Client: What is the target?

Consultant: An acetyltransferase from Bacillus, possibly just one domain of it.

Client: And the site?

Consultant: A run of short strands and loops offering exposed backbone and several hydrophobic side chains. All structures and outcomes here are computed, so experiments might tell a different story.

Client: Here is the target sequence: MFFQDRGGIQLGDNCMIGMNVTIATLNHGLTLETRNTTYAFPVTIGENVWIGSSATILPGVTIGNNSVIAAGAVVTKDVPANIVVAGVPTKVVKVIHSN

And the starting design, an 83-residue minibinder: SPGPPPLVFVLGKNAKFPGPVTIIYSSKMSLAEIERAAERVRIRLPDGKTLSYADLDVEIEKKGDNWVLRINMDESSLRSASQ

Binder L7 rests against target G8 and I9, and binder G12 makes a backbone hydrogen bond with target L11. Does L7K/G12Y push affinity up or down?

Consultant: Down, by prediction, and the mutant has no reliable placement on the target. Lysine may suit that greasy spot poorly, or tyrosine may crowd the backbone pairing, but the two cannot be separated. The starting design remains the incumbent, our best so far.

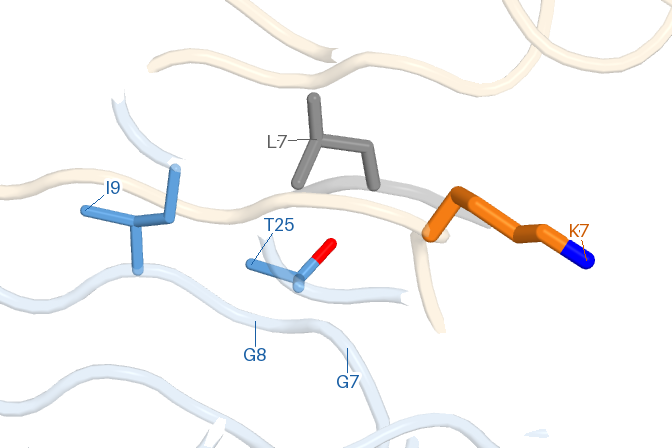
L7K laid onto the earlier pose near target G7, G8, I9 and T25, with the old side chain gray, the new orange and the target blue. Dashes in these pictures mark polar contacts in a single prediction; the text goes by what most predictions agree on, which may be fewer bonds.

Client: Binder P6 grazes target R6 and G7, while binder L11 lies against target L11. Summarise the binding consequence of P6K/L11F.

Consultant: Reduced binding is predicted, again without a trustworthy pose. Losing proline could loosen the loop, or phenylalanine could be too bulky. Neither mutation is kept.

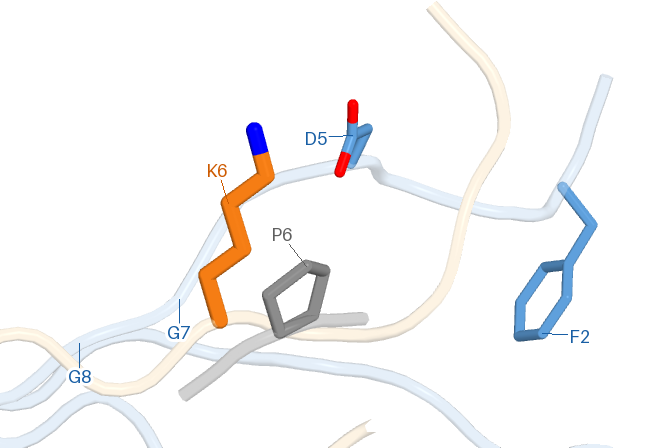
P6K near target F2, D5, G7 and G8.

Client: Binder A15 only brushes target C15. What happens with A15G?

Consultant: Predicted binding deteriorates, and the binder's placement is uncertain. So light a contact explains little, but glycine may make the loop too flexible. Alanine stays.

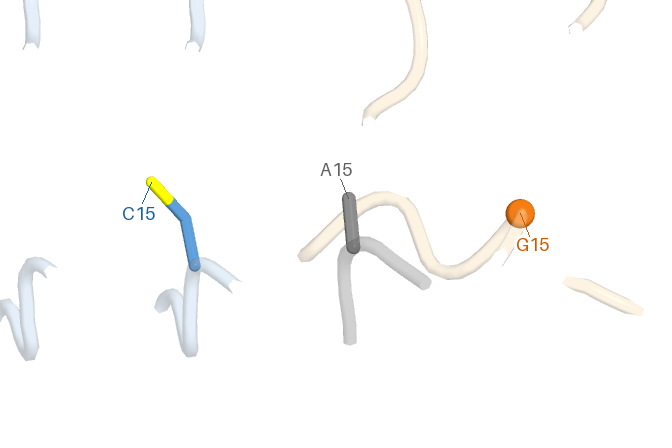
A15G laid onto the earlier pose beside target C15.

Client: Binder P18 sits against target G18 and M19. Is P18A worse at binding than the incumbent?

Consultant: No, it's predicted to be far better, and becomes the incumbent. Alanine keeps both contacts and adds a backbone hydrogen bond with target I17. Proline has no amide hydrogen to donate, so replacing it probably lets this loop complete its pairing with the target.

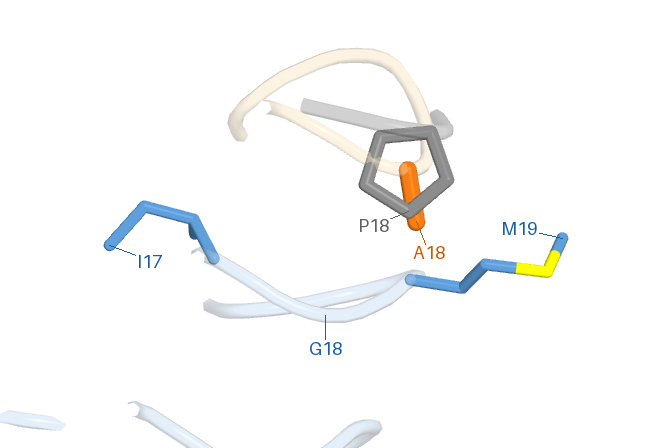
P18A with target I17, G18 and M19.

Client: Binder T22, in the second strand, touches target T22 and pairs with the backbone of target V21 and I23. I'd welcome your opinion on whether T22I moves affinity up or down.

Consultant: Down, in the prediction, so it is set aside. Isoleucine gains contact with target N20, but the hydrogen bond with target V21 disappears. In this setting, the extra packing may not repay the weaker pairing.

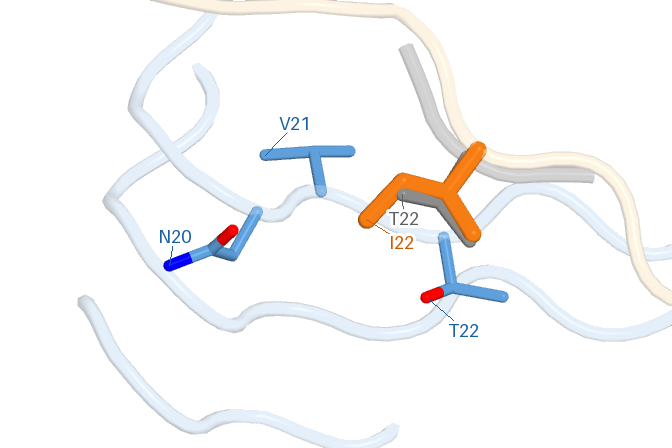
T22I with target N20, V21 and T22.

Client: Binder S26 touches and hydrogen-bonds to target H28. Summarise the consequence of changing it together with that threonine, as T22I/S26P.

Consultant: Enhanced binding is predicted, and both mutations enter the incumbent. Binder P26 nestles against target L26 and H28, while binder I22 reaches target N20 with the V21 bond intact. Binder P4 also takes over from P5 against target L26. Since T22I alone fares worse, proline makes the difference here, perhaps by steadying the strand's end. Whether it needs the isoleucine is unknown.

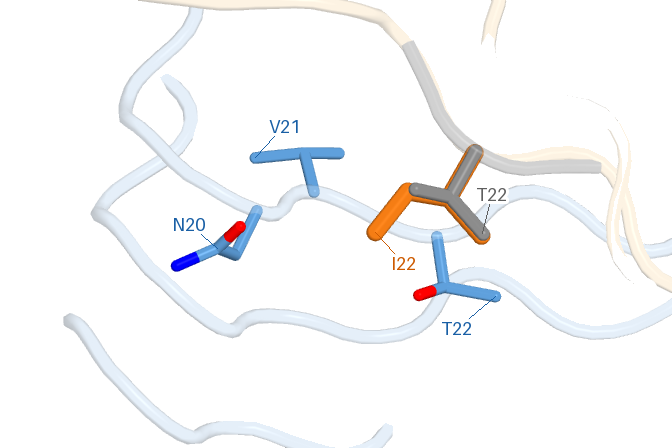
T22I in the double mutant, with target N20, V21 and T22.

Client: Binder D65 has no lasting contact with the target. What happens with D65K?

Consultant: Predicted binding stays level. Lysine makes no consistent contact either, so the charge reversal is probably too remote to matter. The incumbent stands.

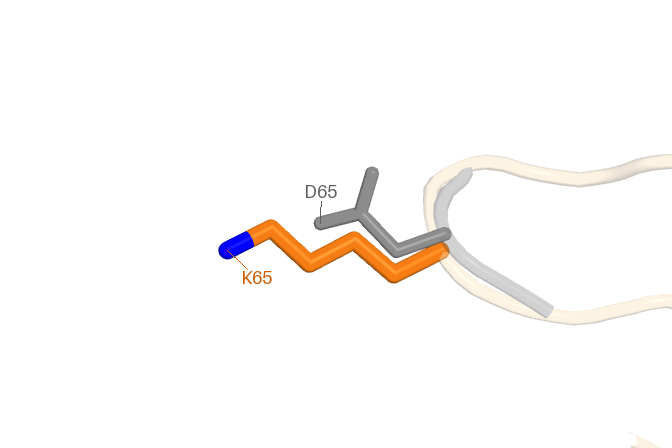
D65K, with no target residue close enough to be drawn.

Client: Binder I23 lightly touches target I9 and I23. Is I23V worse than the incumbent?

Consultant: No, they're predicted to be comparable, and isoleucine stays. Valine makes the same glancing contacts and is also a branched residue suited to strands, so the missing carbon seems to matter little.

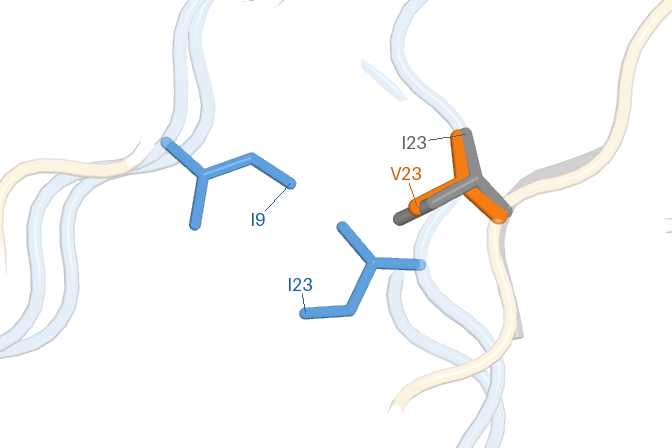
I23V with target I9 and I23.

Client: Binder I24 leans on target T22 and has a backbone hydrogen bond with target I23. Does I24P send affinity up or down?

Consultant: Up, by prediction, making this the incumbent. Proline gives up that bond but fits against target T22 and A24, and binder V21 now meets target I23. The ring may fix the backbone in a shape that suits this surface. Unlike at binder position 18, fit seems to outweigh a hydrogen bond.

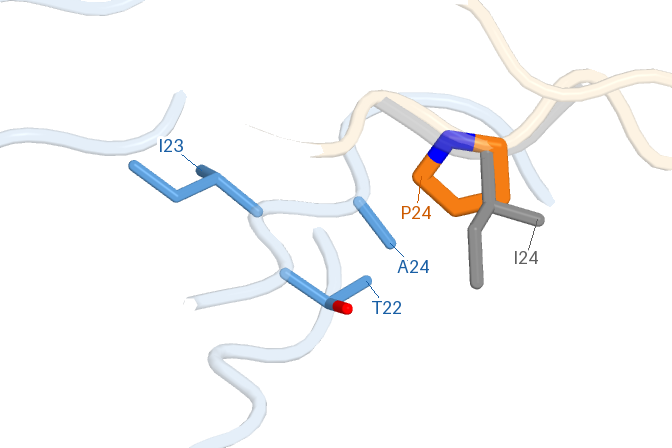
I24P with target T22, I23 and A24.

Client: Binder F9 covers target I9 and L11. Summarise the effect of F9L.

Consultant: Essentially unaltered binding is predicted. Leucine loses target L11 but keeps I9, suggesting that a smaller hydrophobic group is enough. The incumbent retains phenylalanine.

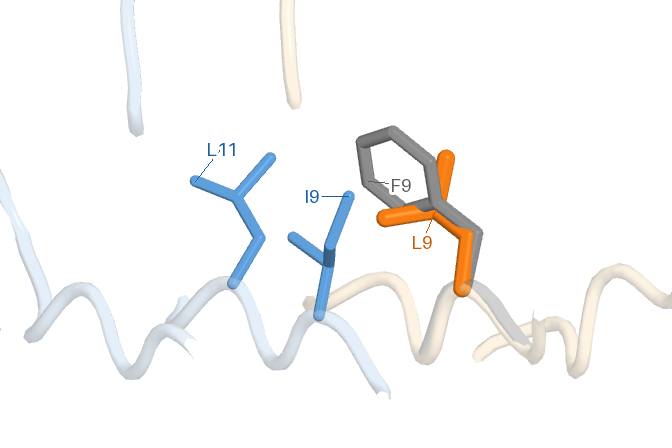
F9L with target I9 and L11.

Client: Binder V10 pairs with the backbone of target I9 and L11 and touches Q10. What happens with V10T?

Consultant: Binding is expected to stay level, so valine stays. Threonine has a similar shape and preserves all those contacts. Its hydroxyl is probably tolerated because the hydrogen bonds come from the backbone and the neighbouring glutamine is polar.

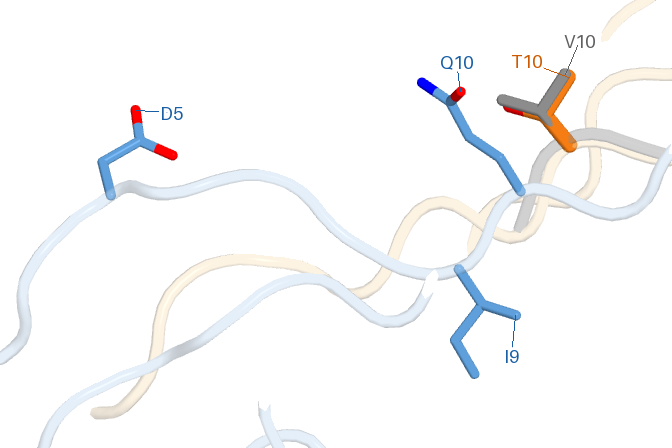
V10T with target D5, I9 and Q10.

Client: Binder P24 contacts target T22 and A24, and binder Y25 lies against target L26. Is P24L/Y25F worse than the incumbent?

Consultant: Yes, it's predicted to be worse, and is dropped. Leucine restores the backbone bond with target I23 but loses target T22, and binder V21 parts from target I23. Phenylalanine still meets target L26. This fits a preference for proline at position 24, though the missing tyrosine hydroxyl could also contribute.

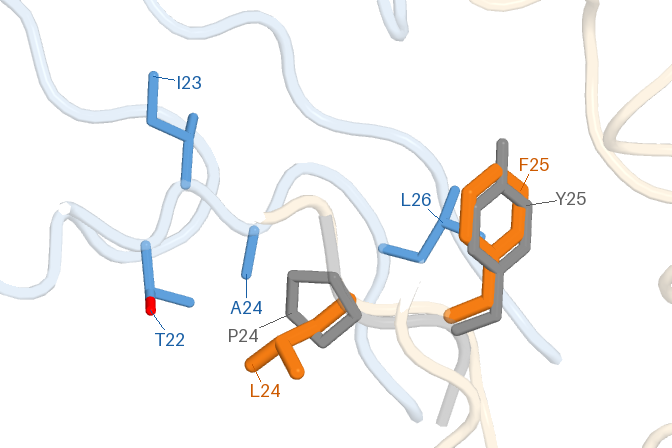
P24L/Y25F with target T22, I23, A24 and L26.

Client: In the incumbent, binder A15 skims target L11 and C15. Does A15V push affinity up or down?

Consultant: Neither direction, the prediction suggests. Valine sits more firmly against both, while binder K13 loses its packing against target D13. Given the glycine result, having a side chain that restrains the loop may matter more than enlarging it. Alanine stays.

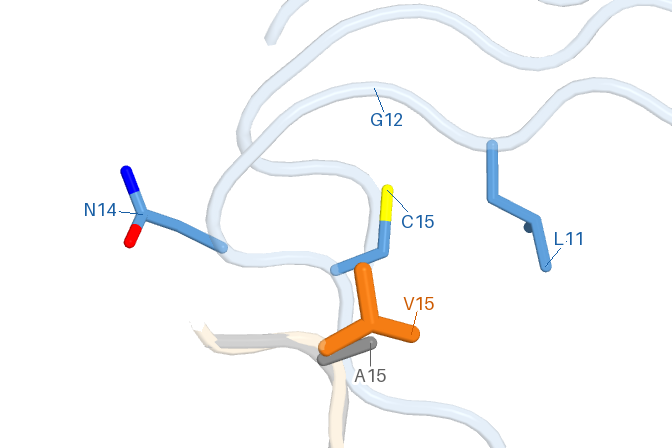
A15V with target L11, G12, N14 and C15.

Client: Binder K16 makes backbone hydrogen bonds with target C15 and I17. Summarise the consequence of K16R.

Consultant: Unaltered predicted binding, so lysine remains. Arginine keeps the charge and the same bonds, which suggests the backbone does the work here.

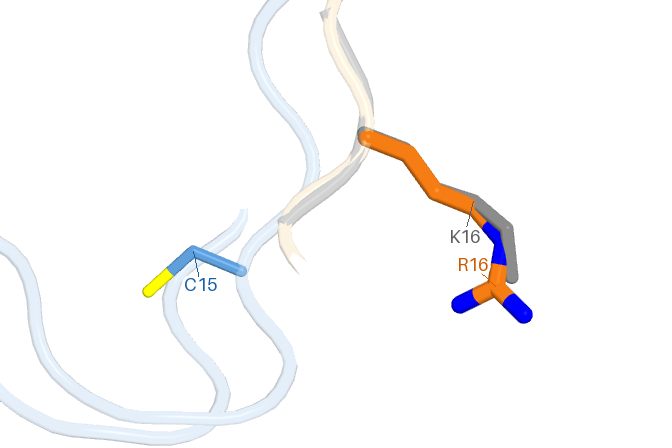
K16R beside target C15.

Client: Binder R70, in the sixth strand, just reaches target N20. What happens with R70G?

Consultant: Modelled binding stays level, and the mutation is not adopted. Glycine loses that faint contact, which probably contributes little. Elsewhere, binder K28 gains a hydrogen bond to the backbone of target N36, with no net benefit.

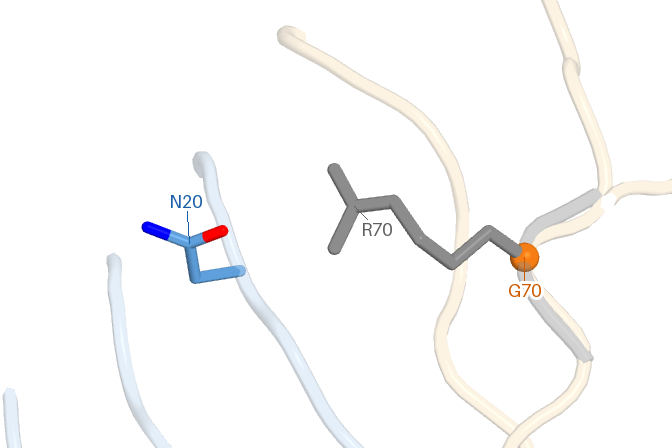
R70G near target N20.

Client: Binder K13 touches target D13 and uses its backbone to hydrogen-bond with D13 and N14. Is K13N worse than the incumbent?

Consultant: No, they're comparable in the prediction. Asparagine preserves those contacts and adds a side-chain hydrogen bond to target D13, perhaps offsetting the lost positive charge near that acid. Lysine stays.

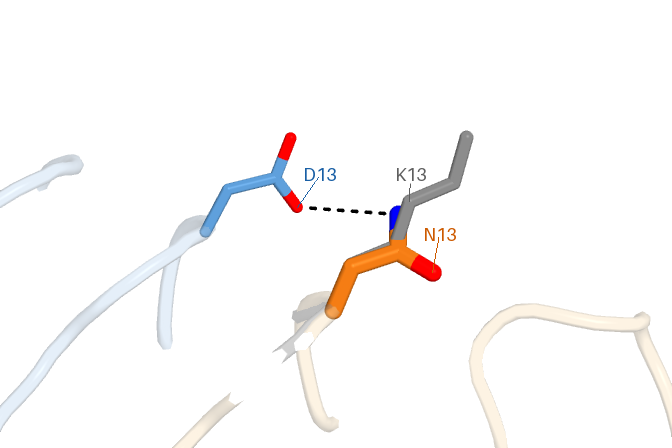
K13N beside target D13.

Client: Binder K16 pairs with target C15 and I17, and binder V21 touches target I23. Does K16R/V21I move affinity up or down?

Consultant: Neither, by prediction. Arginine keeps the pairing and now meets target M16, while isoleucine spans target V21 and I23. As K16R alone is also neutral, the larger hydrophobic group apparently adds little. The incumbent is unchanged.

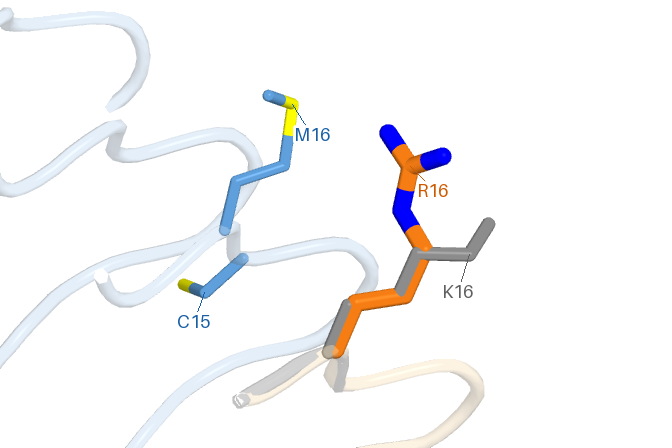
K16R in the double mutant, with target C15 and M16.

Client: Binder S27 hydrogen-bonds to target T38. Summarise the effect of S27D.

Consultant: Predicted binding is about the same, so serine stays. Aspartate bonds to both target H28 and T38, and binder V10 and R44 gain contact with target F3. The cost of drawing a charged group out of water may cancel those gains.

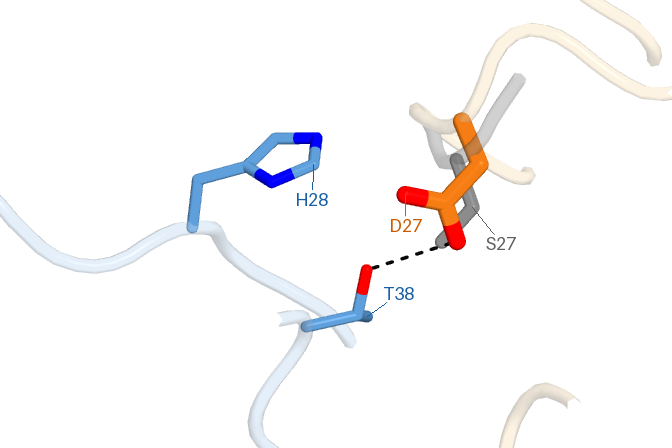
S27D with target H28 and T38.

Client: Which design comes out best overall?

Consultant: The one carrying P18A/T22I/I24P/S26P. It is predicted to bind far better than the start, with a confidently modelled interface. Its sequence is: SPGPPPLVFVLGKNAKFAGPVIIPYPSKMSLAEIERAAERVRIRLPDGKTLSYADLDVEIEKKGDNWVLRINMDESSLRSASQ

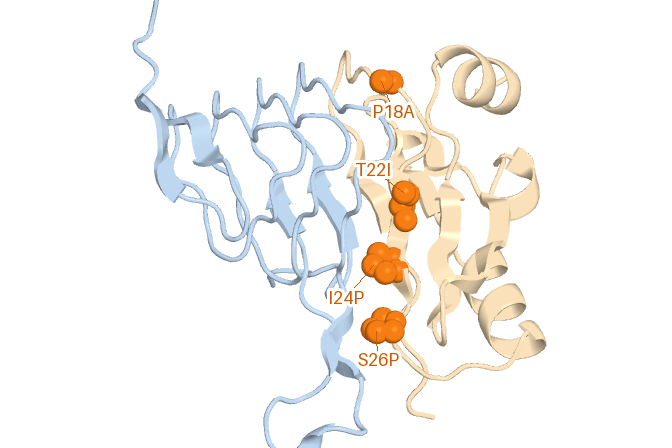
The whole final complex, with the target pale blue, the binder pale orange and side chains that differ from the start as orange spheres.

Client: What does this target want from a binder?

Consultant: The predictions favor extended backbone pairing. Binder V8, V10, G12, K13, K16 and A18 hydrogen-bond along the target from I9 to I17, and binder I22 continues with target V21 and I23. Position 18 benefits most clearly from a small residue with a free amide hydrogen.

Hydrophobic side chains accompany that pairing: binder L7, F9 and F17 cover target I9, L11 and I17, and binder Y25 meets target L26. Proline is favored at binder position 24, against target T22 and A24, and at 26 when combined with I22. Polar contacts complete the interface, with binder N14 bonding to target N14, S27 to target T38, and R44 forming a salt bridge with target D5.

Similar side chains are tolerated at binder positions 9, 10, 16, 21 and 23, and extra polar bonds at 13 or 27 bring no clear predicted gain. The predictions argue against proline at 18, glycine at 15 and T22I without S26P. They also disfavor L7K/G12Y, P6K/L11F and P24L/Y25F, though only as pairs.